A binder for ADP-ribose pyrophosphatase from an Elusimicrobiota bacterium faced a mixed chemical problem at this site. It had to cover greasy side chains such as phenylalanine, valine and leucine while accommodating the charged groups and polar backbone beside them. All structures and binding effects described here were computed, and none was measured.

Target sequence: MSLTPGLAAGNWPERFSVRAYGLLLRDGKALMARSRFKGKTFVNFPGGGVEVGEAPVEALKREFREETGVEASVGPLIYASHGLHVSGQVPLQLVSLFWEVTVAGEPRLEGNGDDVVHNFWCALADAPRLEMFSADLEFLEWRLRHG

Starting binder sequence: MTLKEQIEALKSNPEVSETLKREVRWVEAIARDILENGGPLGEELAARVLEYMIRQIKATVEWKRRNQ

A model of the two together, with the target as the first chain:
């Protein structure tokens, strides 16, 4: 479901958030993060916001390590969101980017003491039943159709 | 119109705020990085990012017109 909270009510998002996320697959399951923001929880892929002056791959590595405790080896960029997605909590318009990633070690499953409640492995086919953020669901549905 | 022409039109459009025009430049820099470093799909996905940005800004302008 797309989050467009400001457009109908005259609240005009004047900023973009560029987000960089990683698809880590093992044995047909993807690593997912259950995150909390402003009392709401949602499921997304590990990653986070790109900072001004930071390359997207560097943002992905930084956020992935913070959330999972391991260093990601970043493969190809595989998807960019193209549906209209806005933040439900702040007036931001979202650009979400998804890379394939691998790791050598074992990702931490407990949360990071901040925004990530926990990480978990989920078969891609089961993931649409989770409370996924809209841009991540768009990517997931595309990936399920195109393998 | 090409994506480049559409983006230049947004940068000069008086209905697009100066804040959004700065965001256009930042997203263009992201798209350039994707084009140069994104691998086999880099060109396609850089274009998608720019198309998405254009679509979102046009939607914002249209909603402002309707709600003024």
């Amino acid at each position: 479901m797309s989050l467009t909270p400001g457009l109908a009510a005259g609240n005009w998002p004047e900023r973009f958030s560029v987000r960089a996320y990683g698809l880590l697959l093992r044995d047909g399951k993807a690593l997912m993060a259950r995150s909390r923001f402003k009392g709401k929880t949602f499921v997304n892929f590990p990653g986070g916001g790109v900072e001004v002056g930071e390359a997207p791959v560097e943002a992905l590595k930084r956020e992935f390590r913070e959330e999972t405790g391991v260093e990601a080896s970043v493969g190809p960029l595989i998807y960019a969101s193209h549906g209209l997605h806005v933040s439900g909590q702040v007036p931001l318009q979202l650009v979400s980017l998804f890379w394939e990633v691998t790791v050598a070690g074992e990702p931490r499953l407990e949360g990071n003491g901040d925004d990530v409640v926990h990480n978990f492995w989920c078969a891609l086919a089961d993931a649409p039943r989770l409370e996924m953020f809209s841009a991540d669901l768009e990517f997931l549905e595309w990936r399920l159709r195109h393998g | 119109m090409t994506l480049k022409e559409q983006i230049e039109a947004l940068k000069s459009n008086p209905e697009v705020s100066e804040t959004l025009k700065r965001e256009v430049r930042w997203v263009e820099a992201i798209a350039r990085d994707i084009l140069e470093n994104g691998g086999p799909l880099g060109e396609e996905l850089a274009a998608r990012v720019l198309e998405y940005m254009i679509r979102q800004i046009k939607a914002t302008v249209e909603w402002k017109r309707r709600n003024q």

The 68-residue minibinder met the target mainly through its second and third helices. Each trial mutated the running best, initially this starting design.

## Trial 1: Glu23 to Ala

The binder's Glu23, in helix 2, lay against target Arg15 and Phe16 and hydrogen-bonded to the Phe16 backbone. Changing it to Ala was a large predicted setback and was dropped. No reliable complex emerged, but the likely problem was that a methyl group could neither reach as far nor accept a hydrogen bond.

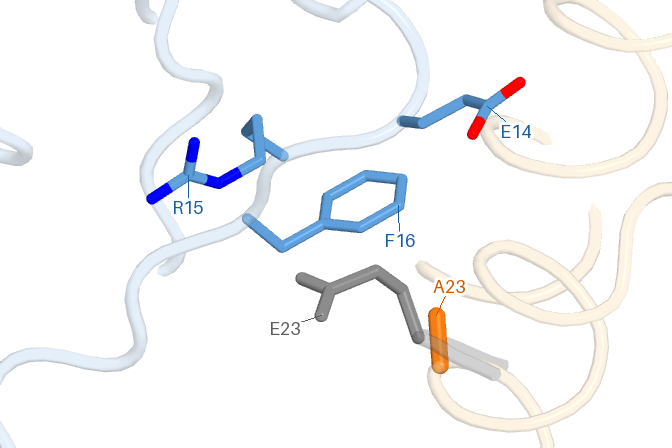
Glu23 to Ala beside target Glu14, Arg15 and Phe16, with the old side chain gray, the new one orange and target residues blue. Dashes in these pictures mark polar contacts in a single prediction; a bond that most other predictions lack is treated as absent in the text.

## Trial 2: Glu23 to Pro, Val27 to Leu

Pro replaced Glu23, and Leu replaced Val27, which touched target Phe16 from the next helical turn. The variant's predicted grip was much looser, its placement was uncertain, and it was discarded. Proline would remove the carboxylate and disturb the helix, although this pair alone could not assign blame.

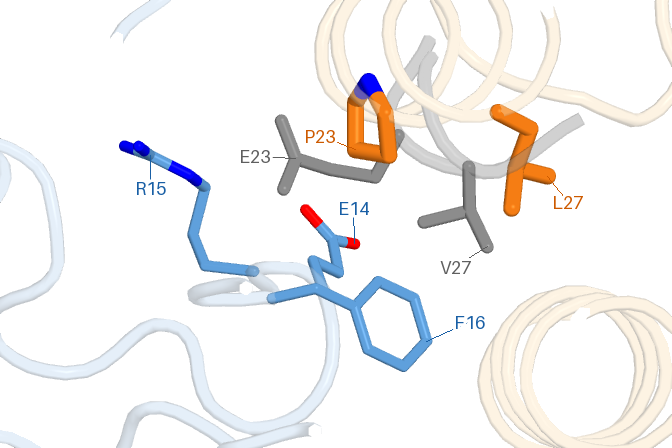
Glu23 to Pro and Val27 to Leu, with target Glu14, Arg15 and Phe16.

## Trial 3: Val49 to Glu

The binder's Val49, in helix 3, rested on target Val95. The Glu mutant was expected to bind far less avidly than the running best and was set aside. It could not be docked convincingly, plausibly because burying a charge in a hydrophobic contact costs too much in lost hydration.

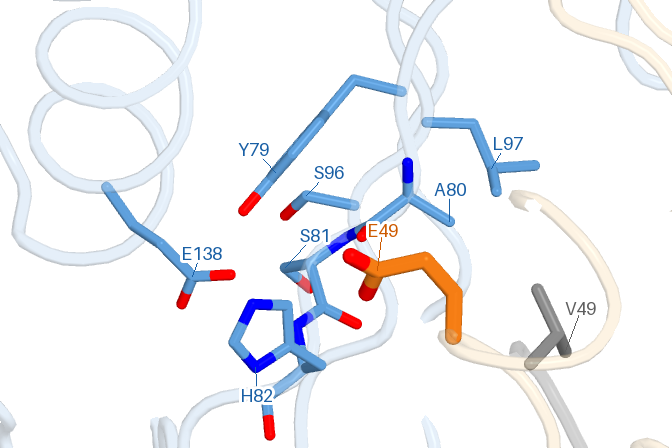
Val49 to Glu, overlaid on the earlier design's pose near target Tyr79, Ala80, Ser81 and Leu97.

## Trial 4: Leu41 to Gln, Tyr52 to Ser

Gln replaced Leu41, a loop residue against target Ile78, and Ser replaced Tyr52 in helix 3. The tyrosine had covered target His82, Gly83, Leu94 and Val95 and hydrogen-bonded to the His85 and Leu94 backbone. The modelled grip tightened, and this variant became the running best.

Gln41 only grazed target Leu77 and Ile78, while Ser52 brushed Ser81 to Gly83 and Val95. Elsewhere, binder Leu20 reached target Phe16, binder Trp26 reached target Val50, and binder Gln56 bonded to the target's Leu94 backbone. Removing the ring may have let the helices settle better, but neither mutation was tested alone.

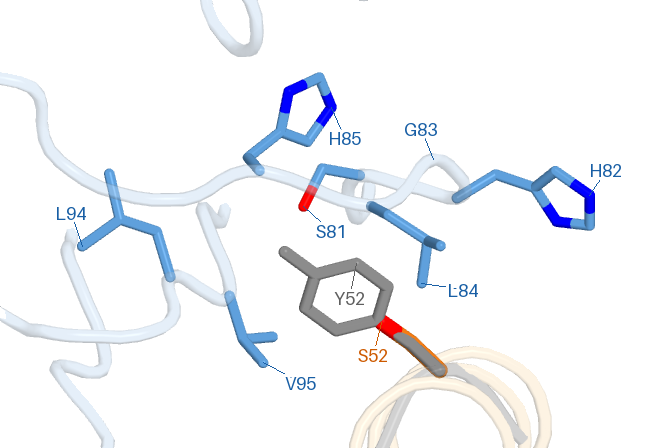
Tyr52 to Ser among target His82, Gly83, His85, Leu94 and Val95.

## Trial 5: Arg48 to Pro

The binder's Arg48 extended from helix 3 over target Ala80 and His82. In silico, Pro here sharply lowered affinity, so Arg stayed. No dependable binding mode was found. Proline probably both lost the long side chain's contacts and strained the helix.

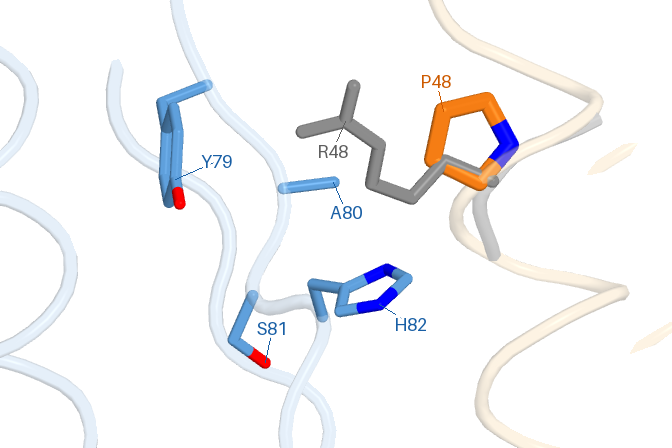
Arg48 to Pro, superimposed on the earlier design's pose beside target Tyr79, Ala80, Ser81 and His82.

## Trial 6: Ile30 to Leu, Gln56 to Lys

Leu replaced Ile30, which met target Val18 and Pro56, and Lys replaced Gln56, which touched target Phe16, Leu84 and Gln93 and bonded to the Leu94 backbone. The pair was predicted to be highly detrimental and was rejected. The complex was too uncertain to interpret; either altered branching at 30 or a charge at 56 could have been responsible.

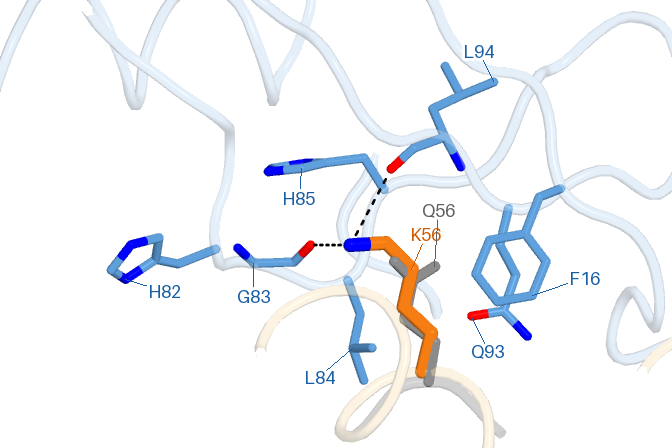
Gln56 to Lys, with target Phe16, Leu84, Gln93 and Leu94.

## Trial 7: Thr60 to Tyr, Lys64 to Arg

Late in helix 3, Tyr replaced Thr60, which hydrogen-bonded to target Trp12 and Gln93, and Arg replaced Lys64, the salt-bridge partner of target Glu14. The predicted effect was roughly neutral, and the running best stood. Tyr60 lay against target Trp12 and Glu14 and bonded to the latter, while Arg64 found no lasting partner. Gains and losses may have cancelled.

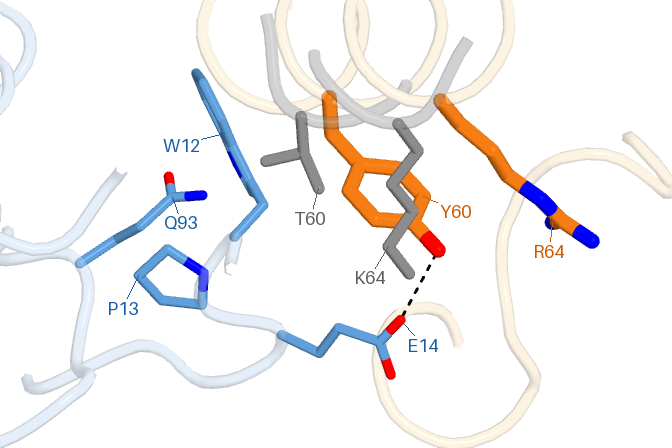
Thr60 to Tyr and Lys64 to Arg near target Trp12, Glu14 and Gln93.

## Trial 8: Arg48 to Met

Met took the place of Arg48 over target Ala80 and His82. The computed grip was far looser, and the mutation was not kept. Met48 touched target Tyr79 and Ala80 but no longer His82. Binder Trp26 traded target Phe16 for Val52, and binder Trp63 reached target Ala9. Since methionine suits helices, the result suggested that arginine's reach or polar tip mattered.

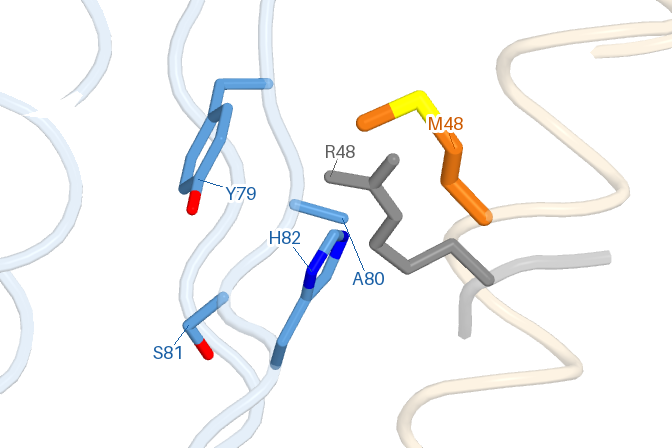
Arg48 to Met against target Tyr79, Ala80 and His82.

## Trial 9: Gln41 to Arg, Thr60 to Ser

Arg replaced Gln41, loosely associated with target Leu77 and Ile78, and Ser replaced Thr60, still bonded to target Trp12 and Gln93. The mutant was expected to bind more avidly and became the running best.

Arg41 hydrogen-bonded to the target's Ile78 backbone and lay against Trp142, and binder Leu45 gained target Ala80. Ser60 kept contact with target Trp12 but lost the hydrogen bonds. Arginine's longer reach was an attractive explanation, though its contribution was not isolated.

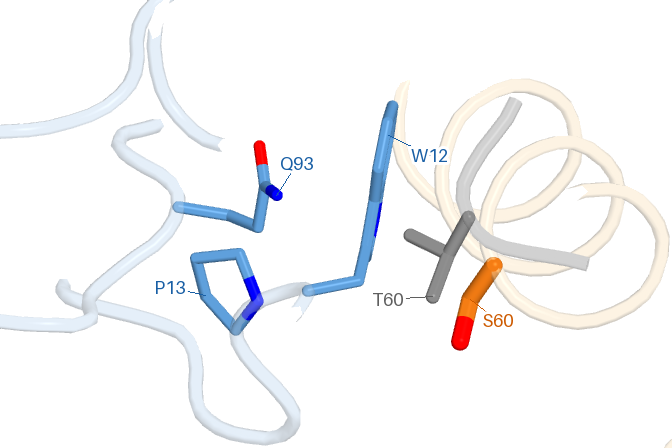
Thr60 to Ser beside target Trp12, Pro13 and Gln93.

## Trial 10: Leu45 to Lys, Arg48 to His

In helix 3, Lys replaced Leu45, which spanned target Leu77 to Ala80, and His replaced Arg48, which now bonded to the target's Ala80 backbone and touched His82. The predicted grip loosened greatly, and both were dropped. No credible arrangement emerged. Charge on a hydrophobic patch, a shorter residue at 48, or both could have accounted for it.

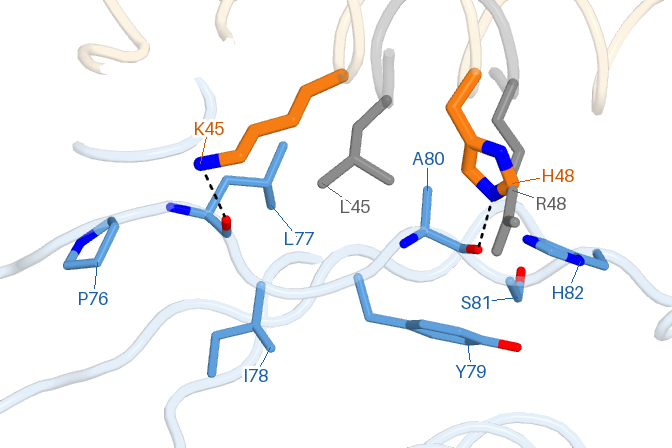
Leu45 to Lys and Arg48 to His along target Leu77 to His82.

## Trial 11: Arg55 to Ser

The binder's Arg55, in helix 3, bonded to the target's His82 backbone and touched Leu84. In silico, Ser left affinity about the same, and Arg was retained. Ser55 made no persistent contact, suggesting that arginine's interactions here barely repaid the cost of ordering and desolvating it.

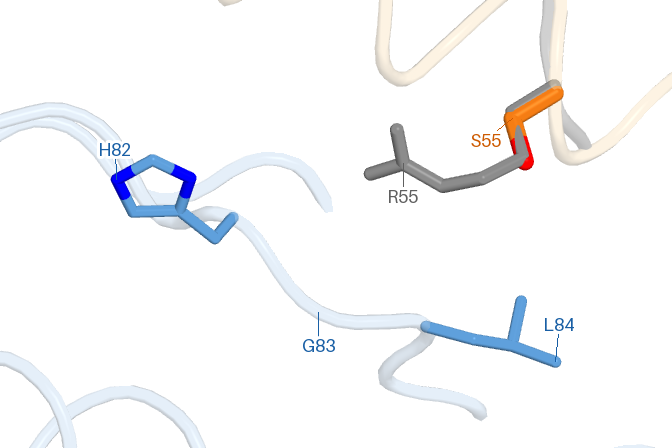
Arg55 to Ser near target His82, Gly83 and Leu84.

## Trial 12: Val27 to Leu

Val27, against target Phe16, was now changed to Leu alone. This was predicted to benefit binding and gave the new running best. Leu27 kept the same partner, while binder Trp26 lost target Val50. The contacts offered no clear explanation, but leucine may have fitted the ring better, and it favors helices more than valine does.

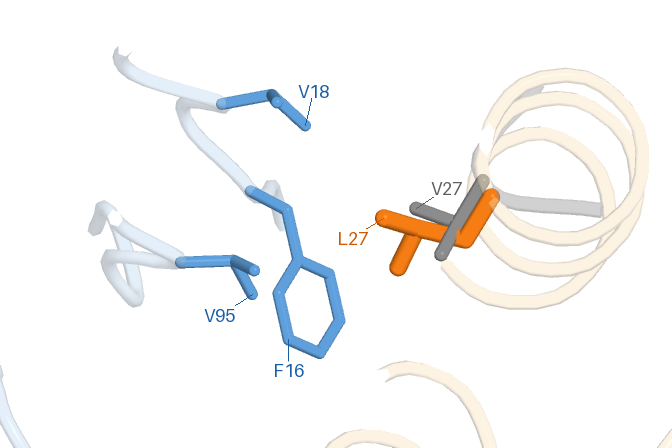
Val27 to Leu with target Phe16, Val18 and Val95.

## Trial 13: Met53 to Phe

The binder's Met53 touched target Phe16 from helix 3. Replacing it with Phe was a predicted setback and was not adopted. Phe53 met target Val95 instead, and binder Trp26 regained target Val50. Binder Gly38, Arg41 and Leu45 lost their links to the target's Leu77 backbone, Trp142 and Ala80, respectively. The rigid ring probably shifted the binder where flexible methionine had fitted.

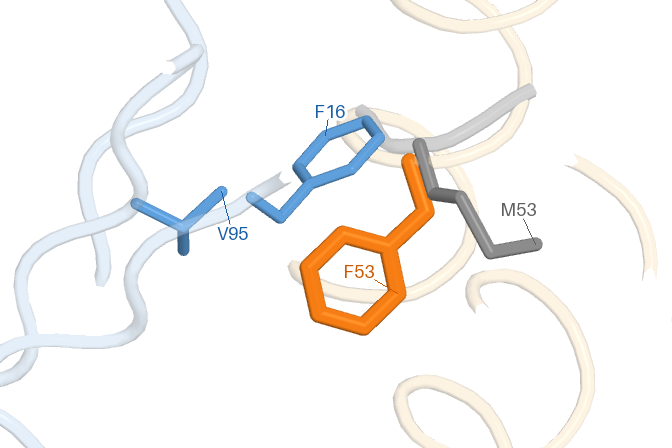
Met53 to Phe near target Phe16 and Val95.

## Trial 14: Ile30 to Leu, Ile34 to Tyr

In helix 2, Leu replaced Ile30, against target Val18 and Pro56, and Tyr replaced Ile34, against target Leu77 and Leu97. The modelled grip was much looser, with no trustworthy placement, and the variant was abandoned. Tyrosine may have been too bulky, but Leu30 was also suspect, having appeared in trial 6 as well.

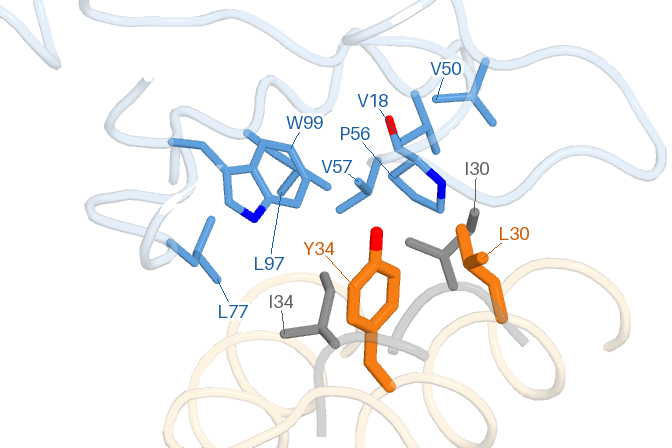
Ile30 to Leu and Ile34 to Tyr among target Val18, Pro56, Leu77 and Leu97.

## Trial 15: Glu23 to Pro

Glu23, still bonded to the target's Phe16 backbone, was changed to Pro alone. The mutant was expected to bind far less avidly, had no well-defined position on the target, and was discarded. Proline was therefore sufficient to explain trial 2. Given the alanine result, losing glutamate's contacts probably mattered apart from any helix distortion.

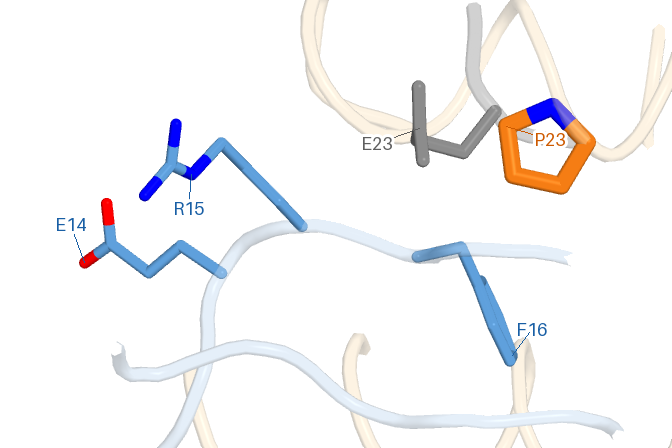
Glu23 to Pro beside target Glu14, Arg15 and Phe16.

## Trial 16: Leu20 to Gln

The binder's Leu20, early in helix 2, leaned on target Glu14. Changing it to Gln tightened the predicted grip, and the mutation was kept. Gln20 touched the same residue, while binder Thr19 lost it. No new hydrogen bond explained the gain, though an amide may have suited this charged neighborhood better.

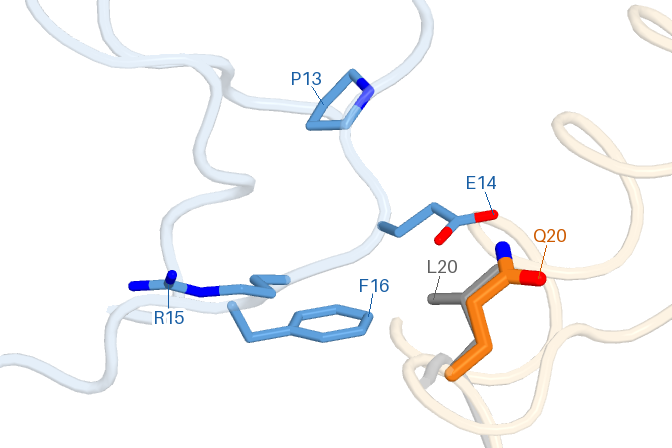
Leu20 to Gln with target Pro13, Glu14, Arg15 and Phe16.

## The overall best design and the target's preferences

The trial 16 variant was the overall best, with a confidently modelled interface and far better predicted binding than the start. It carried Leu20 to Gln, Val27 to Leu, Leu41 to Arg, Tyr52 to Ser and Thr60 to Ser.

Final binder sequence: MTLKEQIEALKSNPEVSETQKREVRWLEAIARDILENGGPRGEELAARVLESMIRQIKASVEWKRRNQ

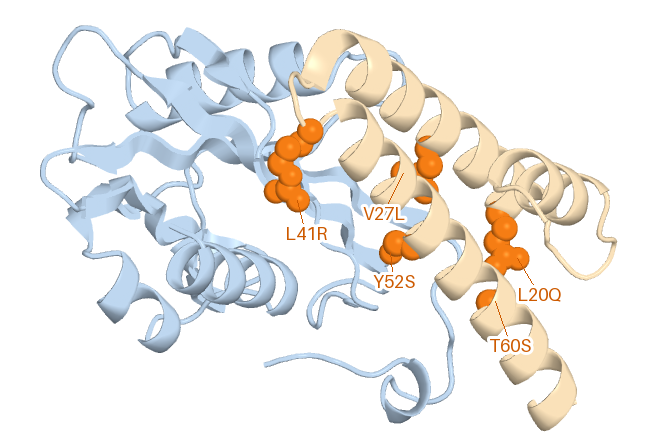
The final complex, with the target pale blue, the binder pale orange and side chains that differ from the start as orange spheres.

The predictions favored an aliphatic center: binder Leu27 and flexible Met53 on target Phe16, and Val49 on target Val95. Binder Ile30, Ile34 and Leu45 extended that surface over target Val18, Pro56, Leu97 and Leu77 to Ala80, although they were only mutated in pairs.

Around it, the predictions favored long polar side chains that reached the target's backbone, above all binder Glu23 at Phe16 and Arg48 at Ala80. Binder Arg41, Gln56 and small serines at 52 and 60 belonged to the best combination without individual proof. Gln was preferred to Leu at 20, and position 55 tolerated Ser. The computed results argued against proline in the contacting helices, charge or added aromatic bulk in the hydrophobic center, and giving up Glu23 or Arg48.